# Mutating a minibinder against a Planctomycetaceae phosphatase

The target is a DSP-PTPase phosphatase fused to NAD+ kinase domain-containing protein from Planctomycetaceae; the sequence may cover just one domain.

Target sequence: MRCFQTAPLLLIFCLATYPTTVWGDSKTESVCRMLQAEELGQISPLHRSGQIYLAGQPGEDDFNLIQKAGVKTVINLRPSRELKWDEAMYLKMLNLDYVQIPFRAPESLTPAIFDQCRKLLNDKSKQPLVLHCASANRVGAIWLTHRVLDDGLSFEAALAEAKQVGLKTPGYIEQARAYIAQQGKAE

Starting minibinder, 63 residues: QSLLEAIEVMSDSDILDMLAEAGWQLKKAGLADSEIAKKIAKVFKDNESVEKAKEILREIAKQ

Backbone model:
Amino acid sequence: MRCFQTAPLLLIFCLATYPTTVWGDSKTESVCRMLQAEELGQISPLHRSGQIYLAGQPGEDDFNLIQKAGVKTVINLRPSRELKWDEAMYLKMLNLDYVQIPFRAPESLTPAIFDQCRKLLNDKSKQPLVLHCASANRVGAIWLTHRVLDDGLSFEAALAEAKQVGLKTPGYIEQARAYIAQQGKAE
Amino acid sequence: QSLLEAIEVMSDSDILDMLAEAGWQLKKAGLADSEIAKKIAKVFKDNESVEKAKEILREIAKQ
Repeated sequence: MRCFQTAPLLLIFCLATYPTTVWGDSKTESVCRMLQAEELGQISPLHRSGQIYLAGQPGEDDFNLIQKAGVKTVINLRPSRELKWDEAMYLKMLNLDYVQIPFRAPESLTPAIFDQCRKLLNDKSKQPLVLHCASANRVGAIWLTHRVLDDGLSFEAALAEAKQVGLKTPGYIEQARAYIAQQGKAE
Repeated sequence: QSLLEAIEVMSDSDILDMLAEAGWQLKKAGLADSEIAKKIAKVFKDNESVEKAKEILREIAKQ
């Protein structure tokens, strides 16, 4: 049975009045975890799949909104020297769990990085979760592998989603494809 | 539209992403020791200057 998309208006109204804790019902949302464009502050790009936000670089005010939305964990794929501010200190002040898993180029996107990111993405206790980089390009590479290996999407479908998220770099697609093949011949 | 024109309108993040991809392609081609590849590596080793990244991309575009 396919998810019925015309119901979101009623769900949006109900969600606006609910505590942030109801937001984590991931078992009933697995079929309906289709990628959606999302608006939160000035974050651009921003997409959501279930309890996972896929984002470019949030600003300081955006992180305040992220915290108010009940997000528990922020994963940053940017190396610290790429940042123009002390994101780790700011998120510590907001009492958000912060994990930095940096890479900057296709040669530094390793199987270990994919493994570490997927482990966090599959941990329901860390959700709702924000995965971000500068423009969601690196985020898209991680998302591609997660959707194929953990959620069972075809490579073609996951790649299309990842490109909507922000994936552009051919070398990241190459690294993701190689990693997926290595993990057990998944397509 | 030429790569030179694209460089002037791309975001800083897109410029650096493109430069990283260029470095990757040079490495795959066996050209990691080329002068261009060394310049690319230095950008990421130093401070990821977008202006230096643009200069290198313009150099590549002129081939």

The site mixes charged target residues (R81, E82, R104, E107, K168, E174) with uncharged patches at A105–P106 and T169–G171. The binder meets it mainly through helix 2, which presents D14, D17, A20, E21, W24, K27 and K28, joined by F44 in helix 3 and E48 in a loop.

All structures and outcomes here are computed rather than measured, each effect coming from a comparison of predicted interfaces. Every candidate is made from, and judged against, the best design so far, called the parent sequence.

## W24D, K45W, D46Q and E48H

What happens when the binder takes on W24D, K45W, D46Q and E48H together?

Predicted binding is far weaker, and the candidate cannot be placed reliably on the target. In the parent sequence, W24 rests against target P106, E107 and Q175 and hydrogen-bonds to E174, while binder E48 forms salt bridges with target R81 and R104. Aspartate at 24 would replace a broad ring with a negative charge among acids, and histidine at 48 would give up the charge pairing. Either could matter, as could replacing binder K45 and D46, which only graze target R81.

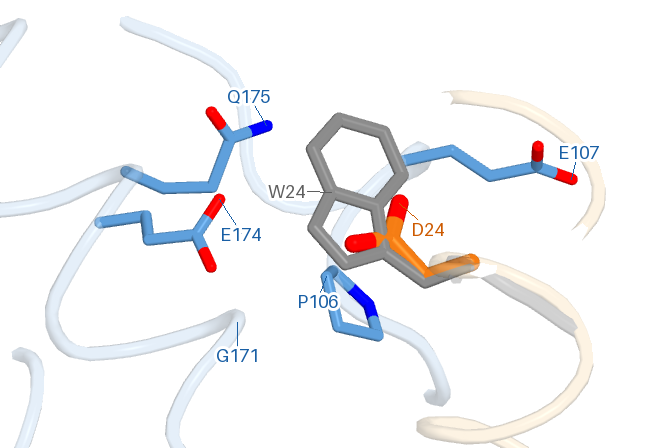
W24D overlaid on the parent's pose, with the old side chain gray, the new one orange, and target P106, E107, E174 and Q175 blue. These views use one predicted model apiece and draw its polar contacts as dashes; a bond that most other predictions lack is treated as absent in the text.

## M18E and D46K

How does the starting design respond to M18E and D46K?

It ranks better, and both mutations enter the parent sequence. Binder position 18, in helix 2, has no lasting target contact before or after, and position 46, in helix 3, loses its faint contact with target R81. Elsewhere, binder S13 gains hydrogen bonds to target R104, while binder E48 loses both its salt bridge to R104 and its closeness to the like-charged target E82. The benefit seems indirect and cannot be assigned to either mutation.

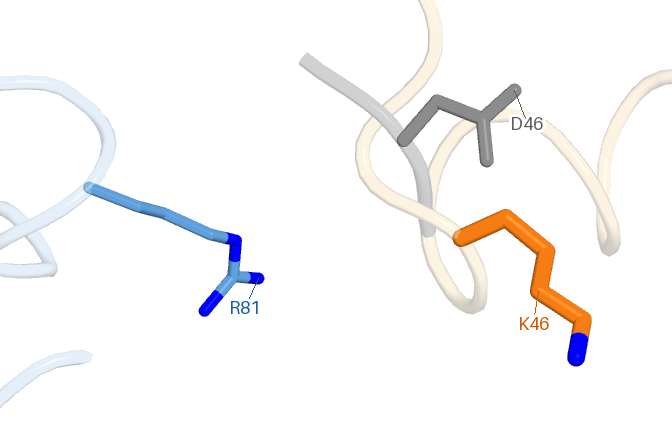
D46K shown with target R81.

## S13A, W24Y, Q25R and L31K

What is the combined effect of S13A, W24Y, Q25R and L31K?

The set is predicted to be beneficial and is carried forward. Binder R25 forms a salt bridge with target E174, which glutamine only brushed. Binder Y24 keeps the ring contacts with target P106 and E107 and the hydrogen bond to E174, and lies against G171 instead of Q175. Binder A13 gives up serine's hydrogen bonds to target R104, and loop position 31 stays clear of the interface.

Binder D17 also settles against target N137, and binder F44 and N47 gain hydrogen bonds with target R81. The new charge pair is a plausible contributor, though it is not tested alone.

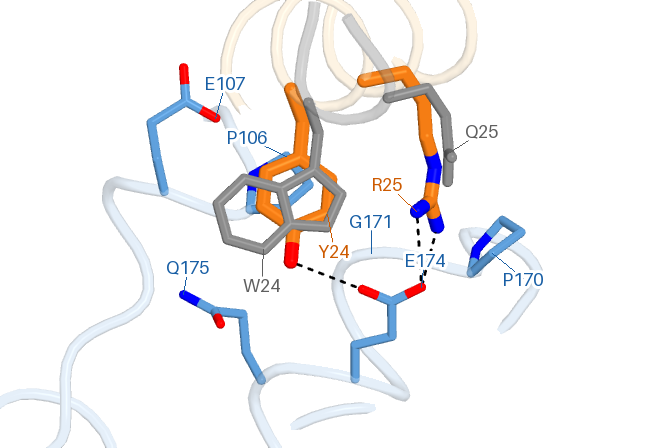
W24Y and Q25R with target P106, E107, G171, E174 and Q175.

## E21R and R25K

Where does a candidate with E21R and R25K, both in helix 2, land?

It comes out far behind in the prediction, with no dependable binding geometry. The parent's E21 lies across target T169 and P170 and hydrogen-bonds to the backbone of G171. A carboxylate can accept a bond from a backbone NH, whereas arginine's side chain is a donor. Lysine at 25 preserves the positive charge facing target E174, so E21R is the likelier cause.

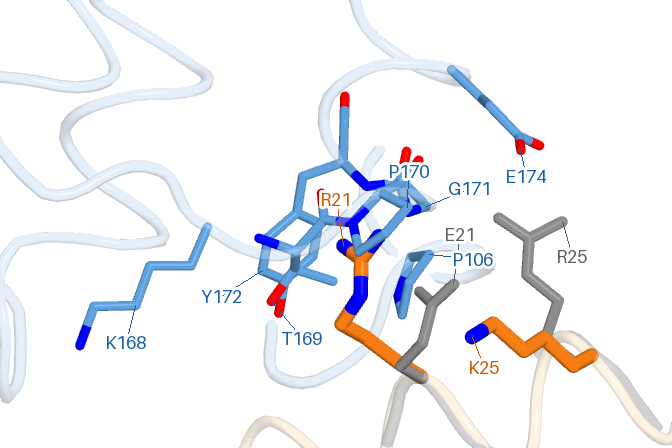
E21R and R25K on the parent's pose, with target K168, T169, P170, G171 and E174.

## E21K

What does E21K do by itself?

This single mutation makes predicted binding far weaker, and no trustworthy complex emerges. Lysine cannot accept the hydrogen bond from the backbone of target G171, and it would bring positive charge near target K168. The result shows that position 21 is sensitive on its own, probably because this spot suits an acidic acceptor.

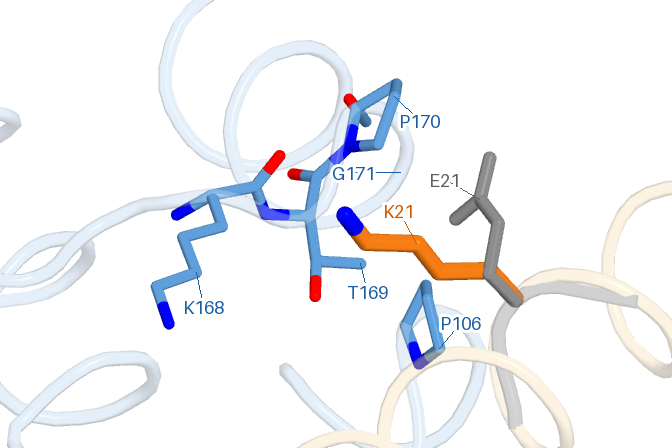
E21K on the parent's pose, beside target K168, T169, P170 and G171.

## D17G and K27R

Are D17G and K27R expected to help or hurt?

They are expected to hurt badly, leaving the binder's placement uncertain. Binder D17 forms a salt bridge with target R104 and sits against N137, to which it hydrogen-bonds. Glycine removes that side chain and tends to destabilize helices. Binder K27 leans on target E107, and arginine keeps its charge, so D17G looks more disruptive, although the pair does not separate them.

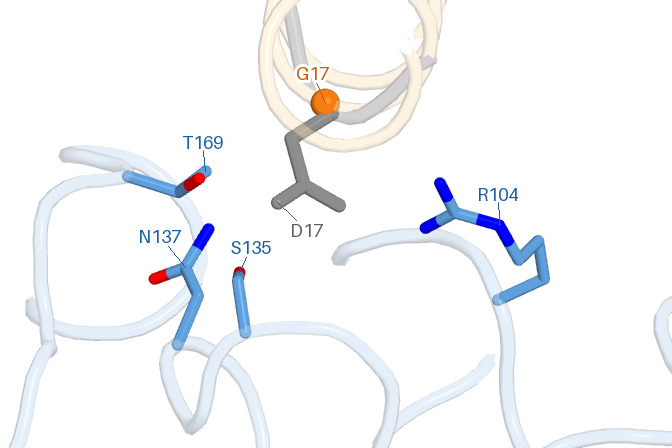
D17G on the parent's pose, among target R104, S135, N137 and T169.

## A13S and R25Q

What follows when A13S and R25Q restore the starting residues at those positions?

The candidate ranks worse. Binder S13 regains a hydrogen bond from its backbone to target R104, and binder L16 moves against the same arginine, but Q25 loses the salt bridge to target E174. Close contacts from binder D17 to target N137 and from binder K27 to target E107 also go. A13 and R25 therefore contribute as a pair, perhaps mostly through the salt bridge.

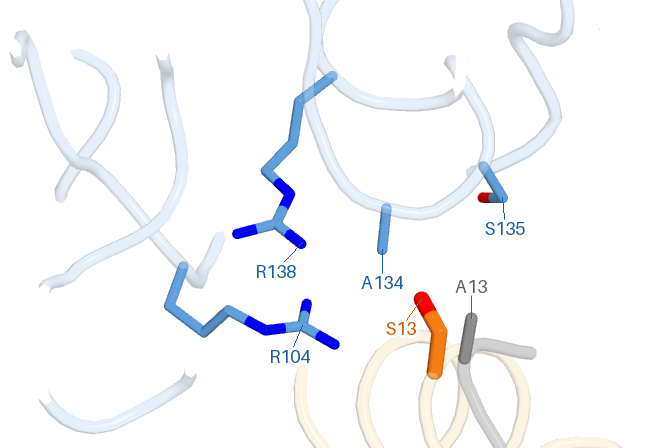
A13S with target R104, A134, S135 and R138.

## A13I, L16F, E21T and N47L

How do A13I, L16F, E21T and N47L fare together?

They are predicted to be strongly deleterious, and the binder finds no convincing position. Threonine at 21 is probably too short to reach the backbone of target G171, and leucine at 47 cannot reproduce asparagine's hydrogen bond to the backbone of target R81. Binder A13 and L16 only skim target R104, but bulkier replacements might crowd it. The individual effects remain unresolved.

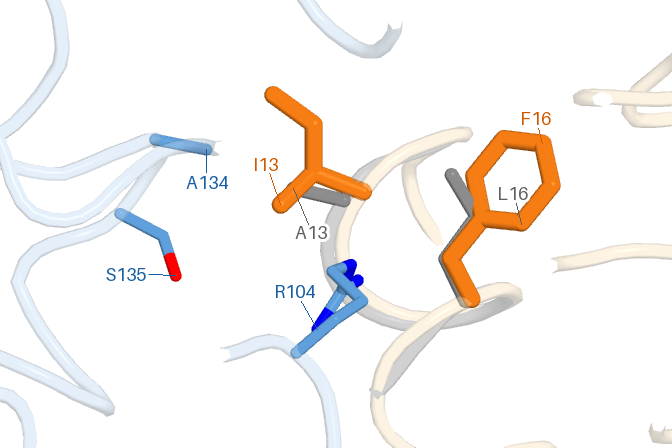
A13I and L16F on the parent's pose, near target R104, A134 and S135.

## A13L and A20W

What comes of enlarging two helix 2 alanines with A13L and A20W?

Predicted binding becomes much weaker, with no reliable arrangement of the chains. Binder A20 sits directly against target A105 in the middle of the contact face, where tryptophan probably cannot fit without pushing the helix away. Leucine at 13 may add crowding near target R104, A134 and S135.

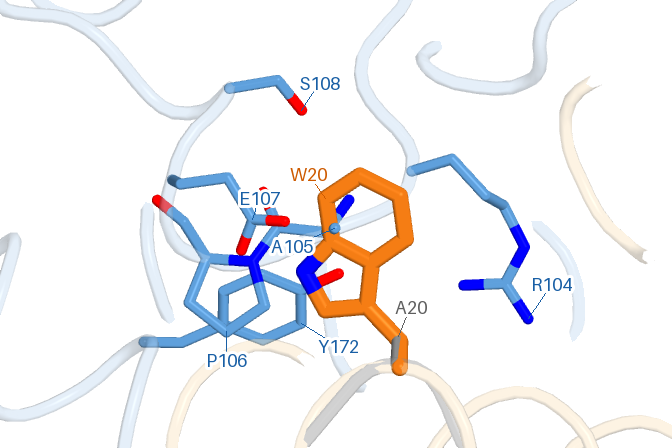
A20W on the parent's pose, with target R104, A105, P106 and Y172.

## Y24V and F44E

How does replacing two aromatic residues, through Y24V and F44E, affect the ranking?

The candidate ranks far worse, and its docking is uncertain. Valine lacks both the ring that binder Y24 lays over target P106, E107 and G171 and the hydroxyl that bonds to E174. Binder F44 rests against target R104; glutamate could pair with that arginine but offers no flat face. Lost aromatic surface at either position is a reasonable explanation.

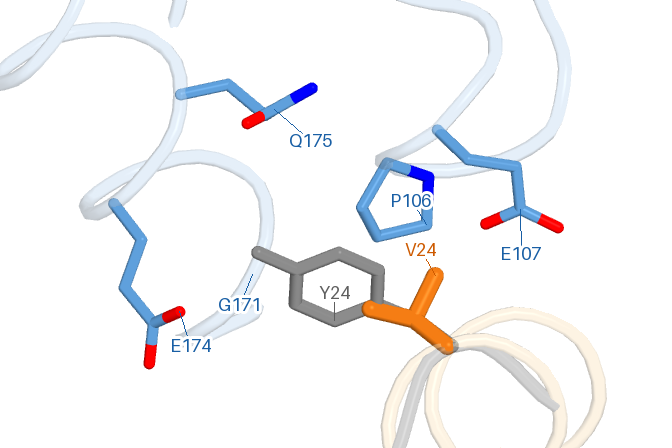
Y24V on the parent's pose, with target P106, E107, G171 and E174.

## N47H

What does N47H do in helix 3?

It comes out behind in the prediction. Binder N47 hydrogen-bonds to the backbone of target R81, whereas histidine simply lies against that residue. The bond from the backbone of binder F44 to R81 disappears, as does the contact of binder K27 with target E107. The larger ring may shift how the binder sits.

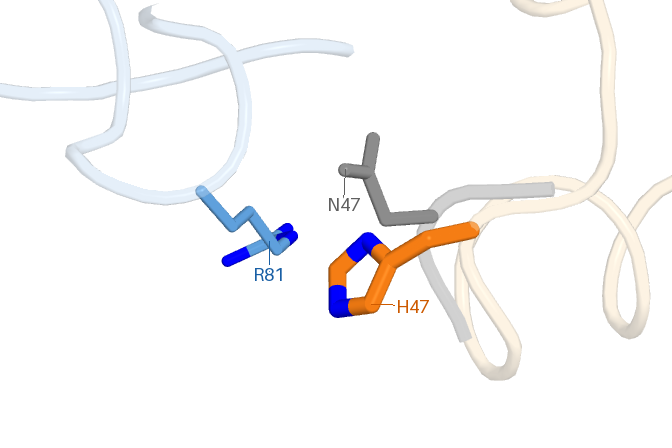
N47H beside target R81.

## D14E

Does D14E, which adds one methylene and keeps the charge, change the prediction?

Yes, predicted binding is weaker. Either acid forms a salt bridge with target K168. With glutamate, the backbone of binder A13 gains a hydrogen bond to target R104, but binder D17 fits less closely against target N137 and binder F44 loses its backbone bond to target R81. The longer side chain may preserve its own pairing at the expense of the surrounding fit.

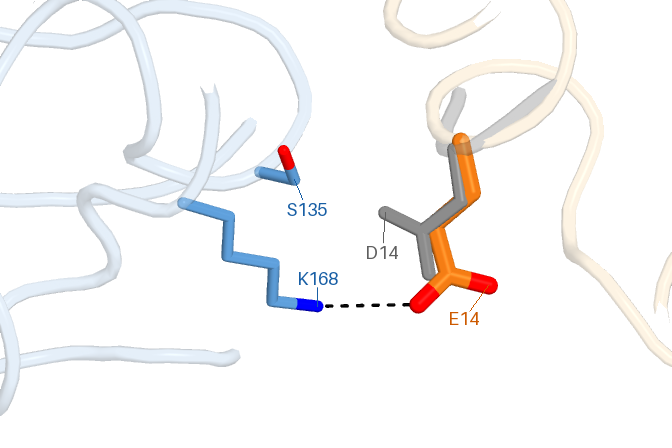
D14E with target S135 and K168.

## N47D

How does N47D, an acid of nearly the same shape, compare with the parent sequence?

It comes out ahead in the prediction and becomes the new parent sequence. Binder D47 loses the hydrogen bond to the backbone of target R81 and keeps no persistent target contact. Its neighbor E48, however, regains a salt bridge with target R104 and rests against target E82, despite their like charges. That rearrangement may explain the gain. Since both N47H and N47D remove the bond to R81, its loss alone is unlikely to explain the histidine result.

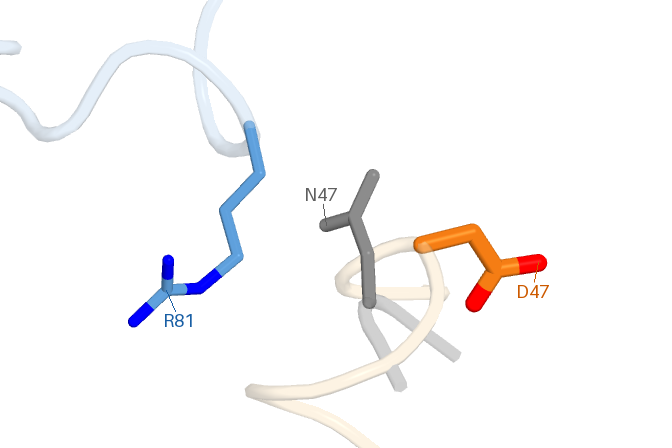
N47D shown with target R81.

## L16W

What is the effect of L16W in helix 2?

It is expected to hurt greatly. Binder L16 makes only glancing contact with target R104, and tryptophan makes no consistent contact at all. The losses appear elsewhere: binder D17 loses its salt bridge to target R104, and binder Y24 and K27 lose their close contact with target E107. Bulk at the edge of the interface apparently disturbs interactions along the helix.

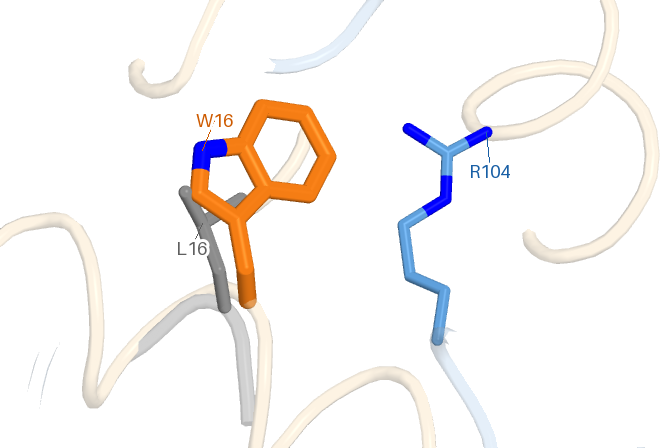
L16W shown with target R104.

## D17Y, E21I, R25K and E48K

Where do D17Y, E21I, R25K and E48K leave the design?

It falls far behind in the prediction, without a credible bound structure. Binder D17 and E48 both pair with target R104; tyrosine removes one charge and lysine reverses the other. Isoleucine at 21 cannot hydrogen-bond to the backbone of target G171, while lysine at 25 could still pair with target E174. Losing the acids probably dominates, but no single mutation is isolated.

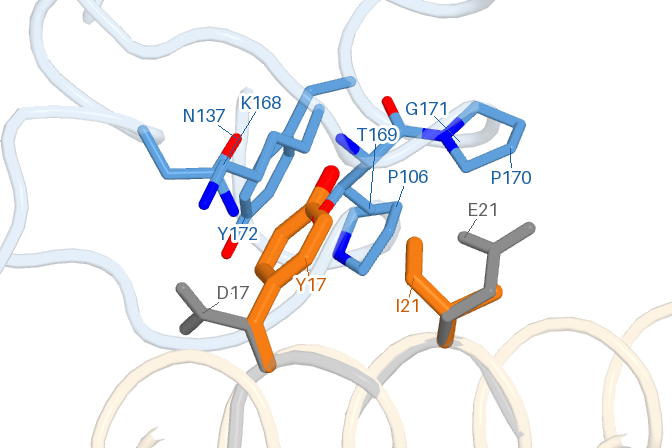
D17Y and E21I on the parent's pose, with target N137, T169, P170 and G171.

## A20V, E21K, R25Q and K31D

What results from combining A20V, E21K, R25Q and K31D?

The combination is predicted to be highly deleterious, and the binder's position is unresolved. E21K did similar harm alone in an earlier parent and may suffice here. In addition, valine at 20 may crowd target A105, and glutamine at 25 cannot form the salt bridge to target E174. Binder K31 has no regular target contact to lose.

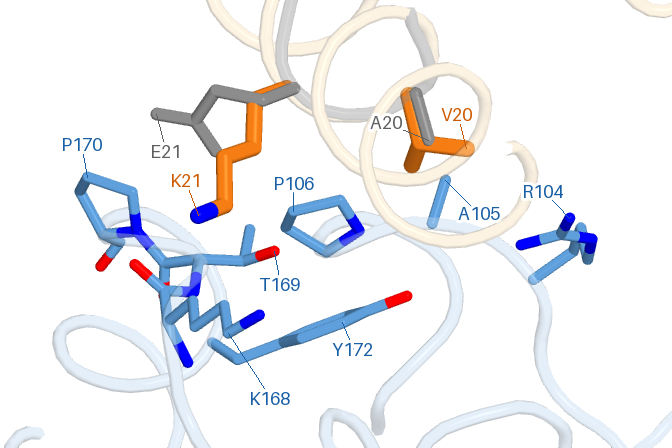
E21K and A20V on the parent's pose, with target A105, P106, T169 and P170.

## A20G

What happens when A20G removes a single methyl group?

Predicted binding is weaker, so the parent sequence stands. Alanine fits against target A105, while glycine only brushes A105 and P106. Binder Y24 loses its hydrogen bond to target E174, and both Y24 and binder K27 lose close contact with target E107. New contacts, from Y24 to target Q175 and from binder K27 and F44 to target P106, apparently do not compensate. The methyl probably helps seat and stiffen the helix.

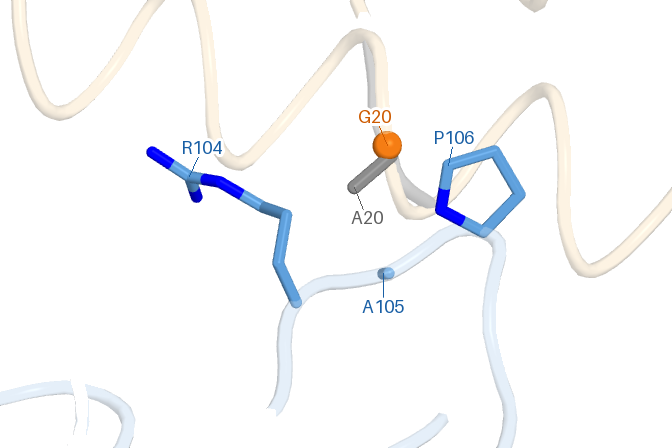
A20G with target R104, A105 and P106.

## The design with S13A, M18E, W24Y, Q25R, L31K, D46K and N47D

The best design overall is: QSLLEAIEVMSDADILDELAEAGYRLKKAGKADSEIAKKIAKVFKKDESVEKAKEILREIAKQ

It ranks far better than the starting design, and its interface is predicted with confidence.

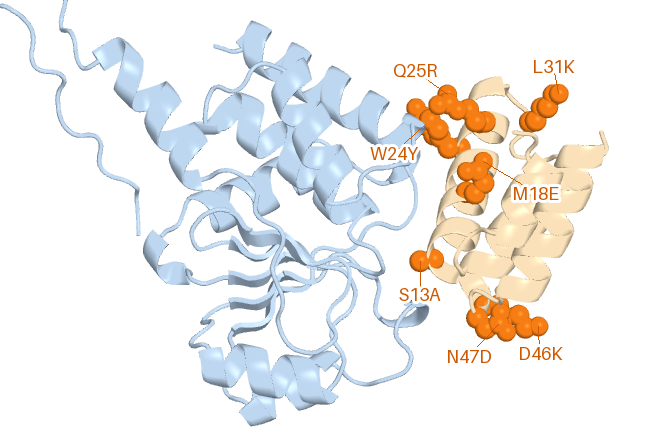
The whole final complex, with the target pale blue, the binder pale orange and side chains that differ from the start as orange spheres.

## What this target wants from a binder

The predictions favor a helix 2 whose contact face runs from acidic to basic. Binder D14 pairs with target K168 and is preferred over the longer glutamate. Binder D17 engages target R104 and N137, and binder E21 covers target T169 and P170 while bonding to the backbone of G171. Farther along, binder R25 and K28 pair with target E174, and binder K27 lies against target E107.

Between these charged groups, the predictions favor alanine at binder position 20, against target A105, and an aromatic hydrogen-bond donor such as tyrosine at 24, over target P106 and reaching E174. Outside helix 2, the ring of binder F44 and the acid of E48 also meet target R104. Aspartate is favored at binder position 47, apparently for an indirect reason.

Single mutations argue against lysine at binder position 21, tryptophan at 16, glycine at 20 and histidine at 47. Combined mutations suggest, less directly, avoiding bulk at 13 and 20, loss of the rings at 24 and 44, and removal of the acids at 17, 21 and 48.